Substitutions in a minibinder against an ApaG domain

The starting design is a 79-residue minibinder that lays a strand and a helix against its target, an ApaG domain from unclassified Verrucomicrobiota. All structures and binding outcomes here are computed, not measured.

Target: MPQKPQLLPGFTATLDRLVYDPERGAHLEKPHLFIYFITIHNKSDQALTVKGRKWVVREANGEVMILEGEGVVGSFPHLKPGEKFSYNSCHTTHGAAIAEGSYLGLTDLGEAVIAPIHSFELVPE

Starting binder: MIRIKIEKIKGKFRIRIYKDDGKKLFSSSRPYSFEEAVKLLKKLRKEIGNKNLESVVISAFYEMMLNFGFKNIKVTVII

Computed backbone of the complex, before any changes:
């Protein structure tokens, strides 16, 4: 059965905080390190499991990075109606970039659902 | 354009490099440790002439390690 993830009203993700940490990144090949804090919300009436995430980072120099991973920070959060899951992670860049992301979920009834996050800029200071 | 695909499989890395038309420029025949993959990419960087290849791949390995899990991770970089 083909599985095209669909929006589920109330299944959303938000960027809570973005921190630029050039000192932590100074020894890296891509020196501009950003720490992002995300909350995944399930305000729908369906229980679901977060199965994965996709990130697309487009740098001003034209480079595009696409990351697709299973789970979130090593887990598969199961979110009942009204529950949420918060985490942080990081990304490094050569320069300014725009990040886009989404989270893939599976409802307990077997529906594939997607929660996009509003795009945000990664701007070195 | 060149596409670089890096996969984490059982703690080891596989590297594939393609042109836009899908022509395969390189494909690892075995899984590599992180250190082996970095060395391979430094060599390929010289051969391909793309100065950003090494740093992008190292950053992709860093992202894979920070997202520790027992499952597959795929990173694609388009240069």
């Amino acid at each position: 059965m083909p599985q095209k993830p669909q929006l589920l009203p109330g299944f959303t993700a938000t960027l809570d905080r973005l921190v630029y940490d050039p000192e932590r990144g100074a020894h890296l090949e891509k020196p501009h390190l950003f720490i992002y804090f995300i909350t995944i919300h399930n305000k729908s009436d369906q229980a679901l499991t977060v199965k994965g995430r996709k990130w697309v980072v487009r740098e001003a120099n034209g480079e595009v990075m696409i990351l697709e991973g299973e789970g979130v920070v090593g887990s598969f959060p199961h979110l009942k109606p009204g529950e949420k899951f918060s985490y942080n992670s990081c990304h490094t860049t050569h320069g300014a970039a725009i990040a886009e992301g989404s989270y893939l979920g599976l409802t307990d009834l077997g529906e594939a659902v997607i929660a996009p996050i509003h795009s945000f800029e990664l701007v070195p200071e | 354009m060149i596409r670089i695909k890096i996969e984490k499989i059982k703690g080891k890395f596989r590297i594939r490099i393609y042109k836009d038309d899908g022509k395969k420029l390189f494909s690892s025949s075995r899984p590599y440790s992180f250190e082996e993959a970095v060395k391979l990419l430094k060599k390929l960087r010289k051969e391909i002439g793309n100065k950003n290849l090494e740093s992008v791949v190292i950053s992709a390995f860093y992202e894979m390690m920070l997202n520790f899990g027992f499952k597959n991770i795929k990173v694609t970089v388009i240069i």

In the binder's fourth strand, K74, T76 and I78 form backbone hydrogen bonds with target E68, I66 and V64. Its second helix reaches target E29, K30, R53, C90 and H91. Every substitution is in the binder, and each variant is made from and compared with the incumbent, the best design so far.

V56 grazes target E63, and K74 pairs with target E68. Is a variant with V to L at position 56 and K to Y at position 74 tighter or looser? Prediction: looser, with no reliable pose. Losing a positive charge beside the acidic target strand may contribute.

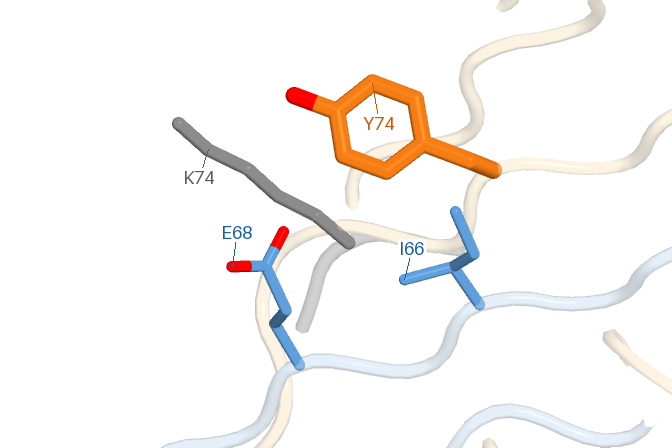
K to Y at position 74 is overlaid on the incumbent's pose, with the old side chain gray, the new one orange, and target I66 and E68 blue. The close-ups each come from a single predicted structure, whose polar contacts are dashed; the text follows the consensus of the predictions, so the two can differ.

Binder E63 hydrogen-bonds to target H91, and V75 rests on target M65 and L67. After E to H at position 63 and V to K at position 75, how well does it bind? Prediction: probably far less well. No dependable complex emerges, perhaps because lysine brings charge onto a hydrophobic patch.

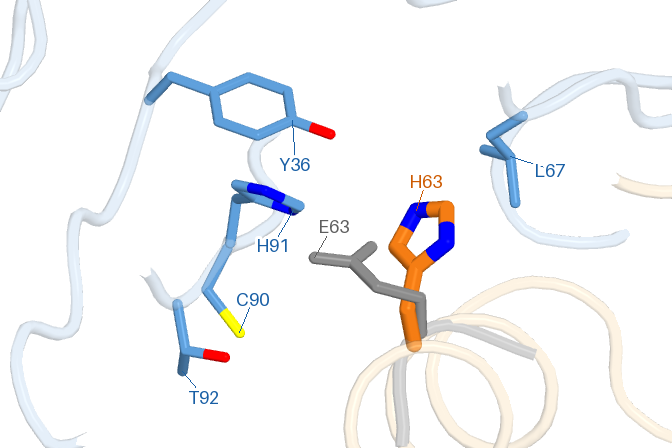
E to H at position 63, overlaid near target C90, H91 and T92.

S55 touches target E29, and I73 touches target L67. Are S to R at position 55 and I to N at position 73 worthwhile? Prediction: probably not, as binding falls sharply. The placement is uncertain, but asparagine is plausibly a poor partner for leucine.

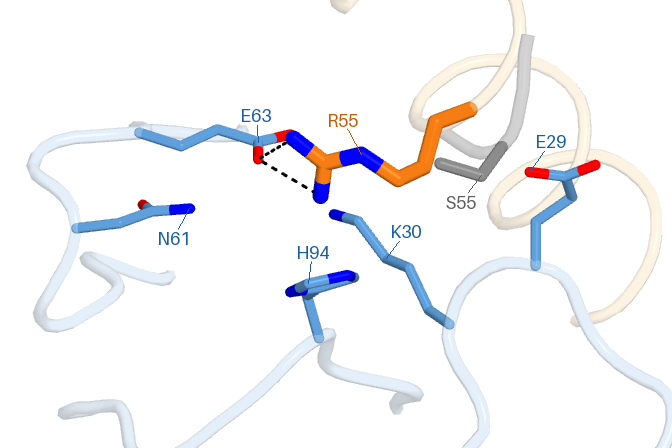
S to R at position 55, with target E29 and K30.

S59 lies against target K30, and N67 hydrogen-bonds to target R53. Do S to D at position 59 and N to R at position 67 tighten or loosen binding? Prediction: they loosen it greatly, leaving no settled pose. The new arginine may repel target R53.

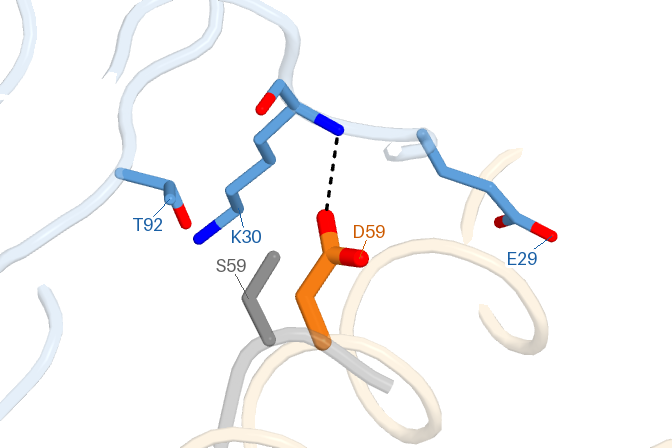
S to D at position 59, with target E29, K30 and T92.

Binder E63 bonds to target H91, while I78 pairs with and covers target V64. How is binding after E to R at position 63 and I to A at position 78? Prediction: probably much weaker. The docking is unresolved, and either charge reversal or lost hydrophobic bulk could be responsible.

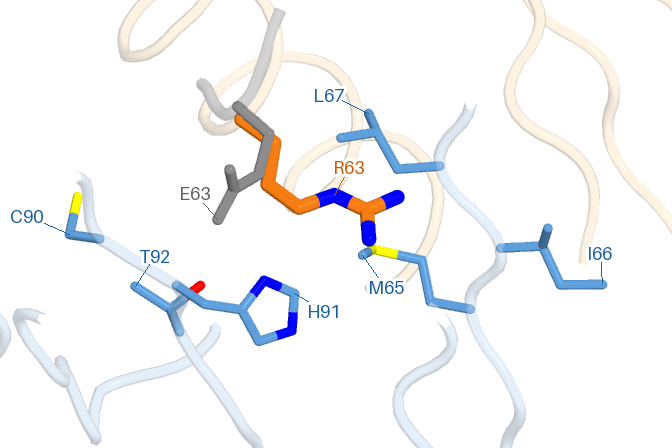
E to R at position 63, overlaid near target M65, H91 and T92.

S55 meets target E29, while I58 has no consistent partner. Is it worth trying S to F at position 55 with I to N at position 58? Prediction: probably not, given a large loss of binding. No clear pose results, though phenylalanine may be too bulky beside the target loop.

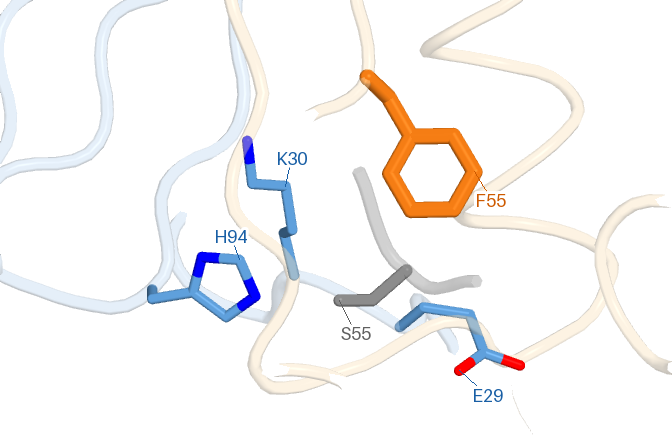
S to F at position 55, overlaid near target E29 and K30.

N52 makes no lasting contact, and N72 brushes target G69 and E70. Is a variant with N to L at position 52 and N to M at position 72 tighter or looser? Prediction: far looser, without a trustworthy pose. The sparse original contacts do not explain this.

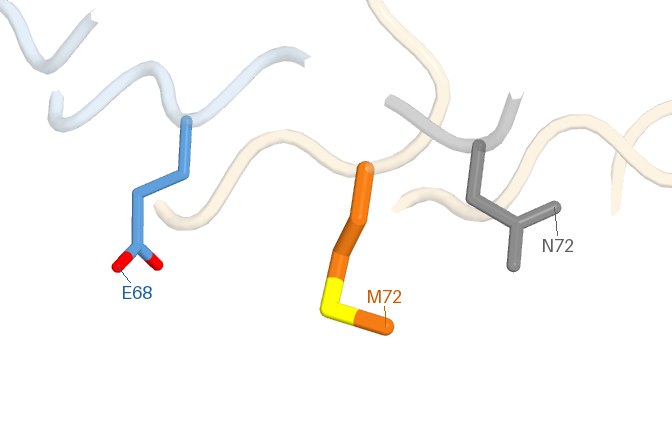
N to M at position 72, overlaid near target E68.

Neither N52 nor F70 consistently touches the target. After N to F at position 52 and F to W at position 70, how well does the design bind? Prediction: probably less well. Its placement is unsure, and the contacts offer no reason.

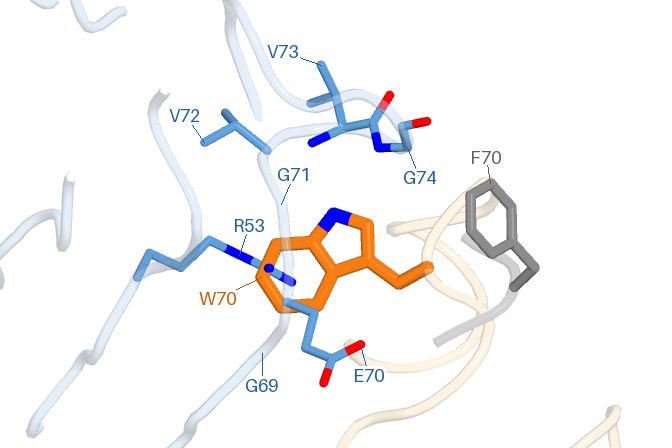
F to W at position 70, overlaid near target R53, E70 and G74.

I58 lacks a regular partner, while V77 sits against target E63 and M65. Are I to P at position 58 and V to L at position 77 worth making? Prediction: probably not, as binding drops steeply. No convincing complex forms, possibly because proline disrupts the binder's helix.

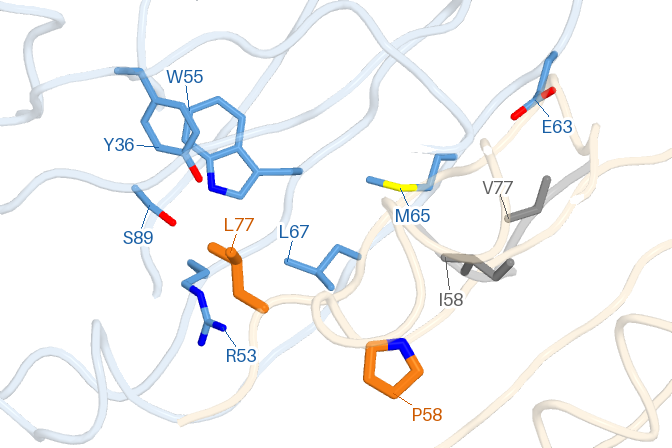
I to P at position 58 and V to L at position 77, overlaid with target E63, M65 and L67.

S59 contacts target K30, and V77 contacts target E63 and M65. Is binding tighter or looser with S to Y at position 59 and V to R at position 77? Prediction: much looser, with the pose undetermined. Either larger side chain could crowd the interface.

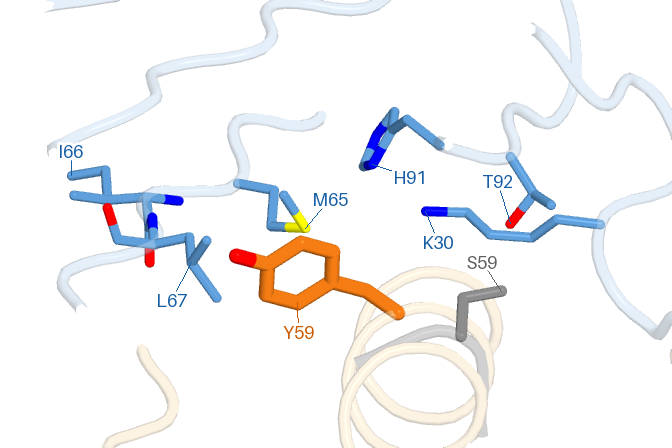
S to Y at position 59, overlaid near target K30, H91 and T92.

The incumbent is still the starting design, where I58 has no stable contact and I73 leans on target L67. How is binding after I to E at position 58 and I to M at position 73? Prediction: probably about the same, so neither is kept. M73 still touches target L67, while E58 sits near the like charge of target E29. Unlike the earlier asparagine, methionine seems to preserve the hydrophobic fit.

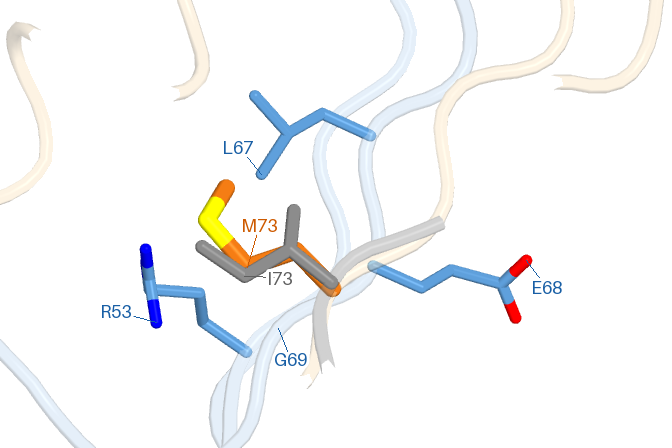
I to M at position 73, with target L67, E68 and G69.

K71 has no steady partner, and K74 pairs with the backbone of target E68. Are K to L at position 71 and K to R at position 74 worthwhile? Prediction: probably yes, with a gain in binding that makes this variant the incumbent. L71 nestles against target E70, G74 and F76, and R74 adds a salt bridge to target E68. Binder N72 gains a backbone hydrogen bond to target E70 and I73 reaches target G69, although V77 leaves target M65. Leucine may anchor the binder's loop, but the two substitutions are not separated here.

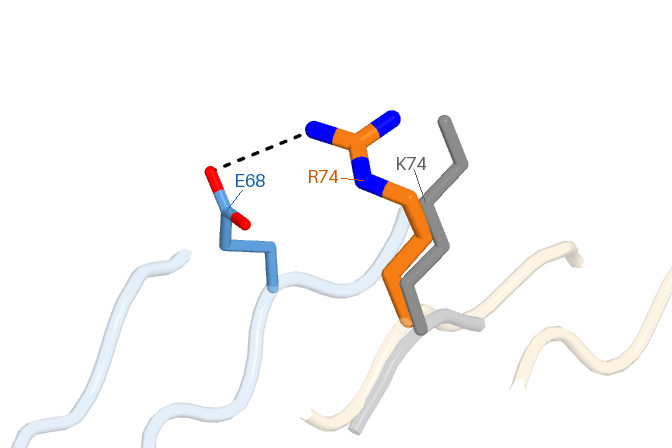
K to R at position 74, with target E68.

L71 now contacts target E70, G74 and F76, and I79 touches target E63. Is a variant with L to Q at position 71 and I to L at position 79 tighter or looser? Prediction: looser, so it is set aside. L79 keeps its contact, but Q71 holds none and N72 loses a backbone bond to target E70, even as binder F70 meets target R53 and E70. This suggests that a nonpolar side chain at position 71 matters.

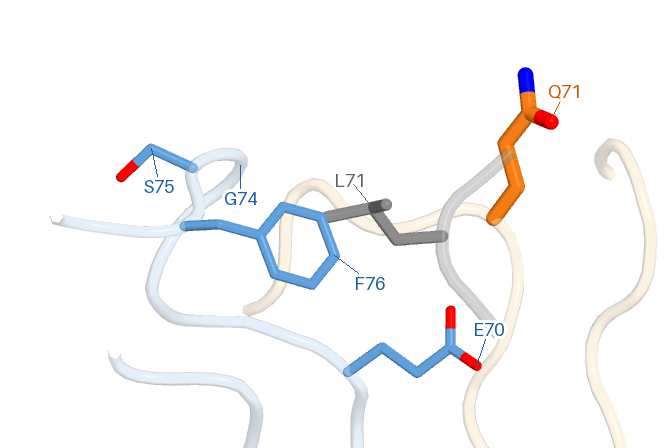
L to Q at position 71, with target E70, G74 and F76.

Y62 rests on target L28, and N72 makes several hydrogen bonds with target E70. After Y to K at position 62 and N to P at position 72, how well does the design bind? Prediction: probably better, and both are carried forward. K62 forms a salt bridge with target E29, and P72 retains backbone pairing with target E70. Binder S59 gains a bond to target T92, while binder E63 loses its contacts with target M65 and T92. Charge pairing, a stiffer loop or both may account for the gain.

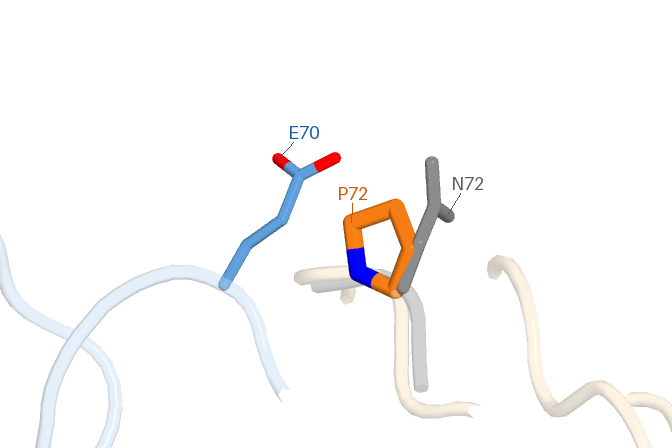
N to P at position 72, with target E70.

Binder E63 still bonds to target H91, and V77 touches target E63. Is it worth trying E to F at position 63 with V to Q at position 77? Prediction: probably not, as binding falls heavily, and the incumbent stays. F63 lies against target L67, C90 and H91, Q77 meets target M65, and S59 loses its bond to target T92. The ring's packing may be a poor exchange for hydrogen bonds, though Q77 could share the blame.

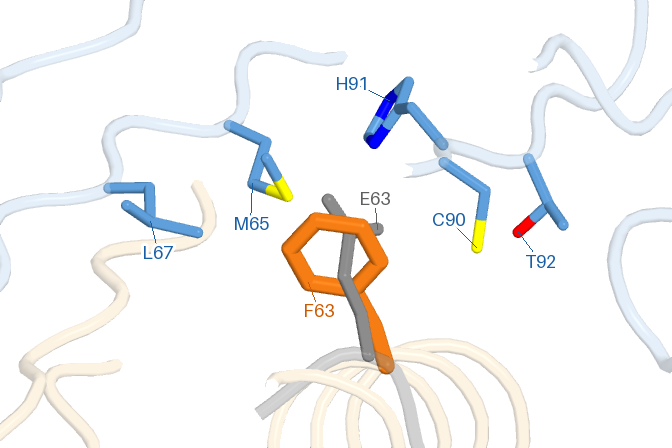
E to F at position 63, with target L67, C90 and H91.

Binder E63 bonds to target H91, and F68 skims target G74. Do E to Q at position 63 and F to S at position 68 tighten or loosen binding? Prediction: they tighten it, and both join the incumbent. Q63 hydrogen-bonds to target H91 and T92 and the backbone of target C90 and T92, and touches target M65. Binder N67 gains bonds to target R53 and S89, while S55 and S59 lose contacts with target E29 and T92, respectively. An amide can donate hydrogen bonds that a carboxylate cannot, which may explain the gain. S68 only grazes target R53, but its contribution cannot be excluded.

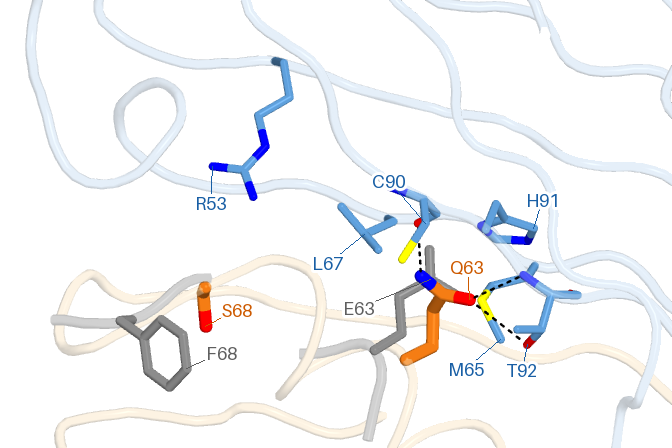
E to Q at position 63 and F to S at position 68, with target R53, C90, H91 and T92.

R74 holds target E68 by backbone pairing and a salt bridge, and V77 touches target E63. Are R to K at position 74 and V to L at position 77 worthwhile? Prediction: not for binding, which stays about level, so neither is kept. K74 keeps the pairing without the salt bridge, and L77 shifts to target M65. Unless the effects cancel, this suggests that L71 drove the earlier gain alongside R74, and P58 the earlier loss alongside L77.

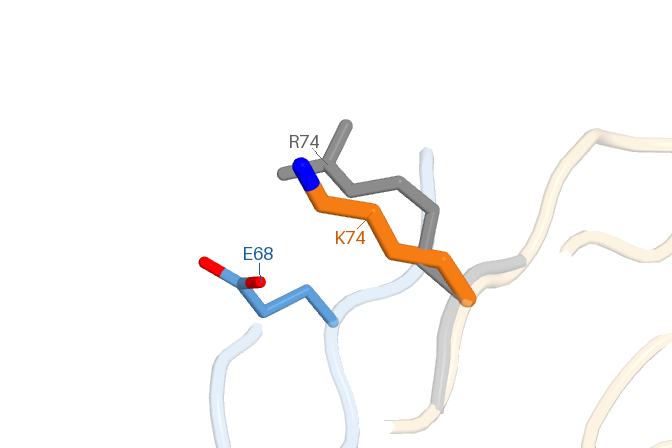
R to K at position 74, with target E68.

The best design carries K62, Q63, S68, L71, P72 and R74. It is predicted to bind far better than the start, through a confidently modelled interface.

Final binder: MIRIKIEKIKGKFRIRIYKDDGKKLFSSSRPYSFEEAVKLLKKLRKEIGNKNLESVVISAFKQMMLNSGFLPIRVTVII

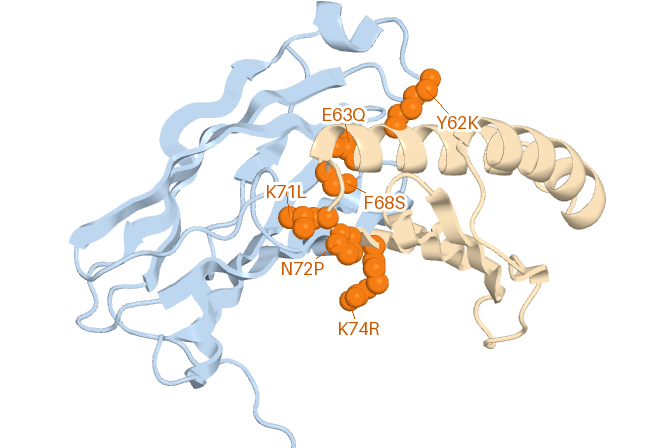
The final complex, with the target pale blue, the binder pale orange, and side chains that differ from the start as orange spheres.

The predictions favor a binder whose backbone at positions 72, 74, 76 and 78 pairs with target E70, E68, I66 and V64. They favor nonpolar side chains at positions 73 and 75 over the patch formed by target M65 and L67, valine or leucine at 77, and leucine at 71 against target F76. Proline fits at 72, and either arginine or lysine at 74. On the helix, they favor lysine at 62 near target E29, with amides at 63 and 67 to hydrogen-bond with target R53 and S89 through T92.

Because the substitutions come in pairs, the cautions are inferences. The predictions argue against proline within the helix, bulky residues at 55 or 59, aromatic or positive residues at 63, arginine at 67, and polar or charged replacements at 71, 73, 75 and 77.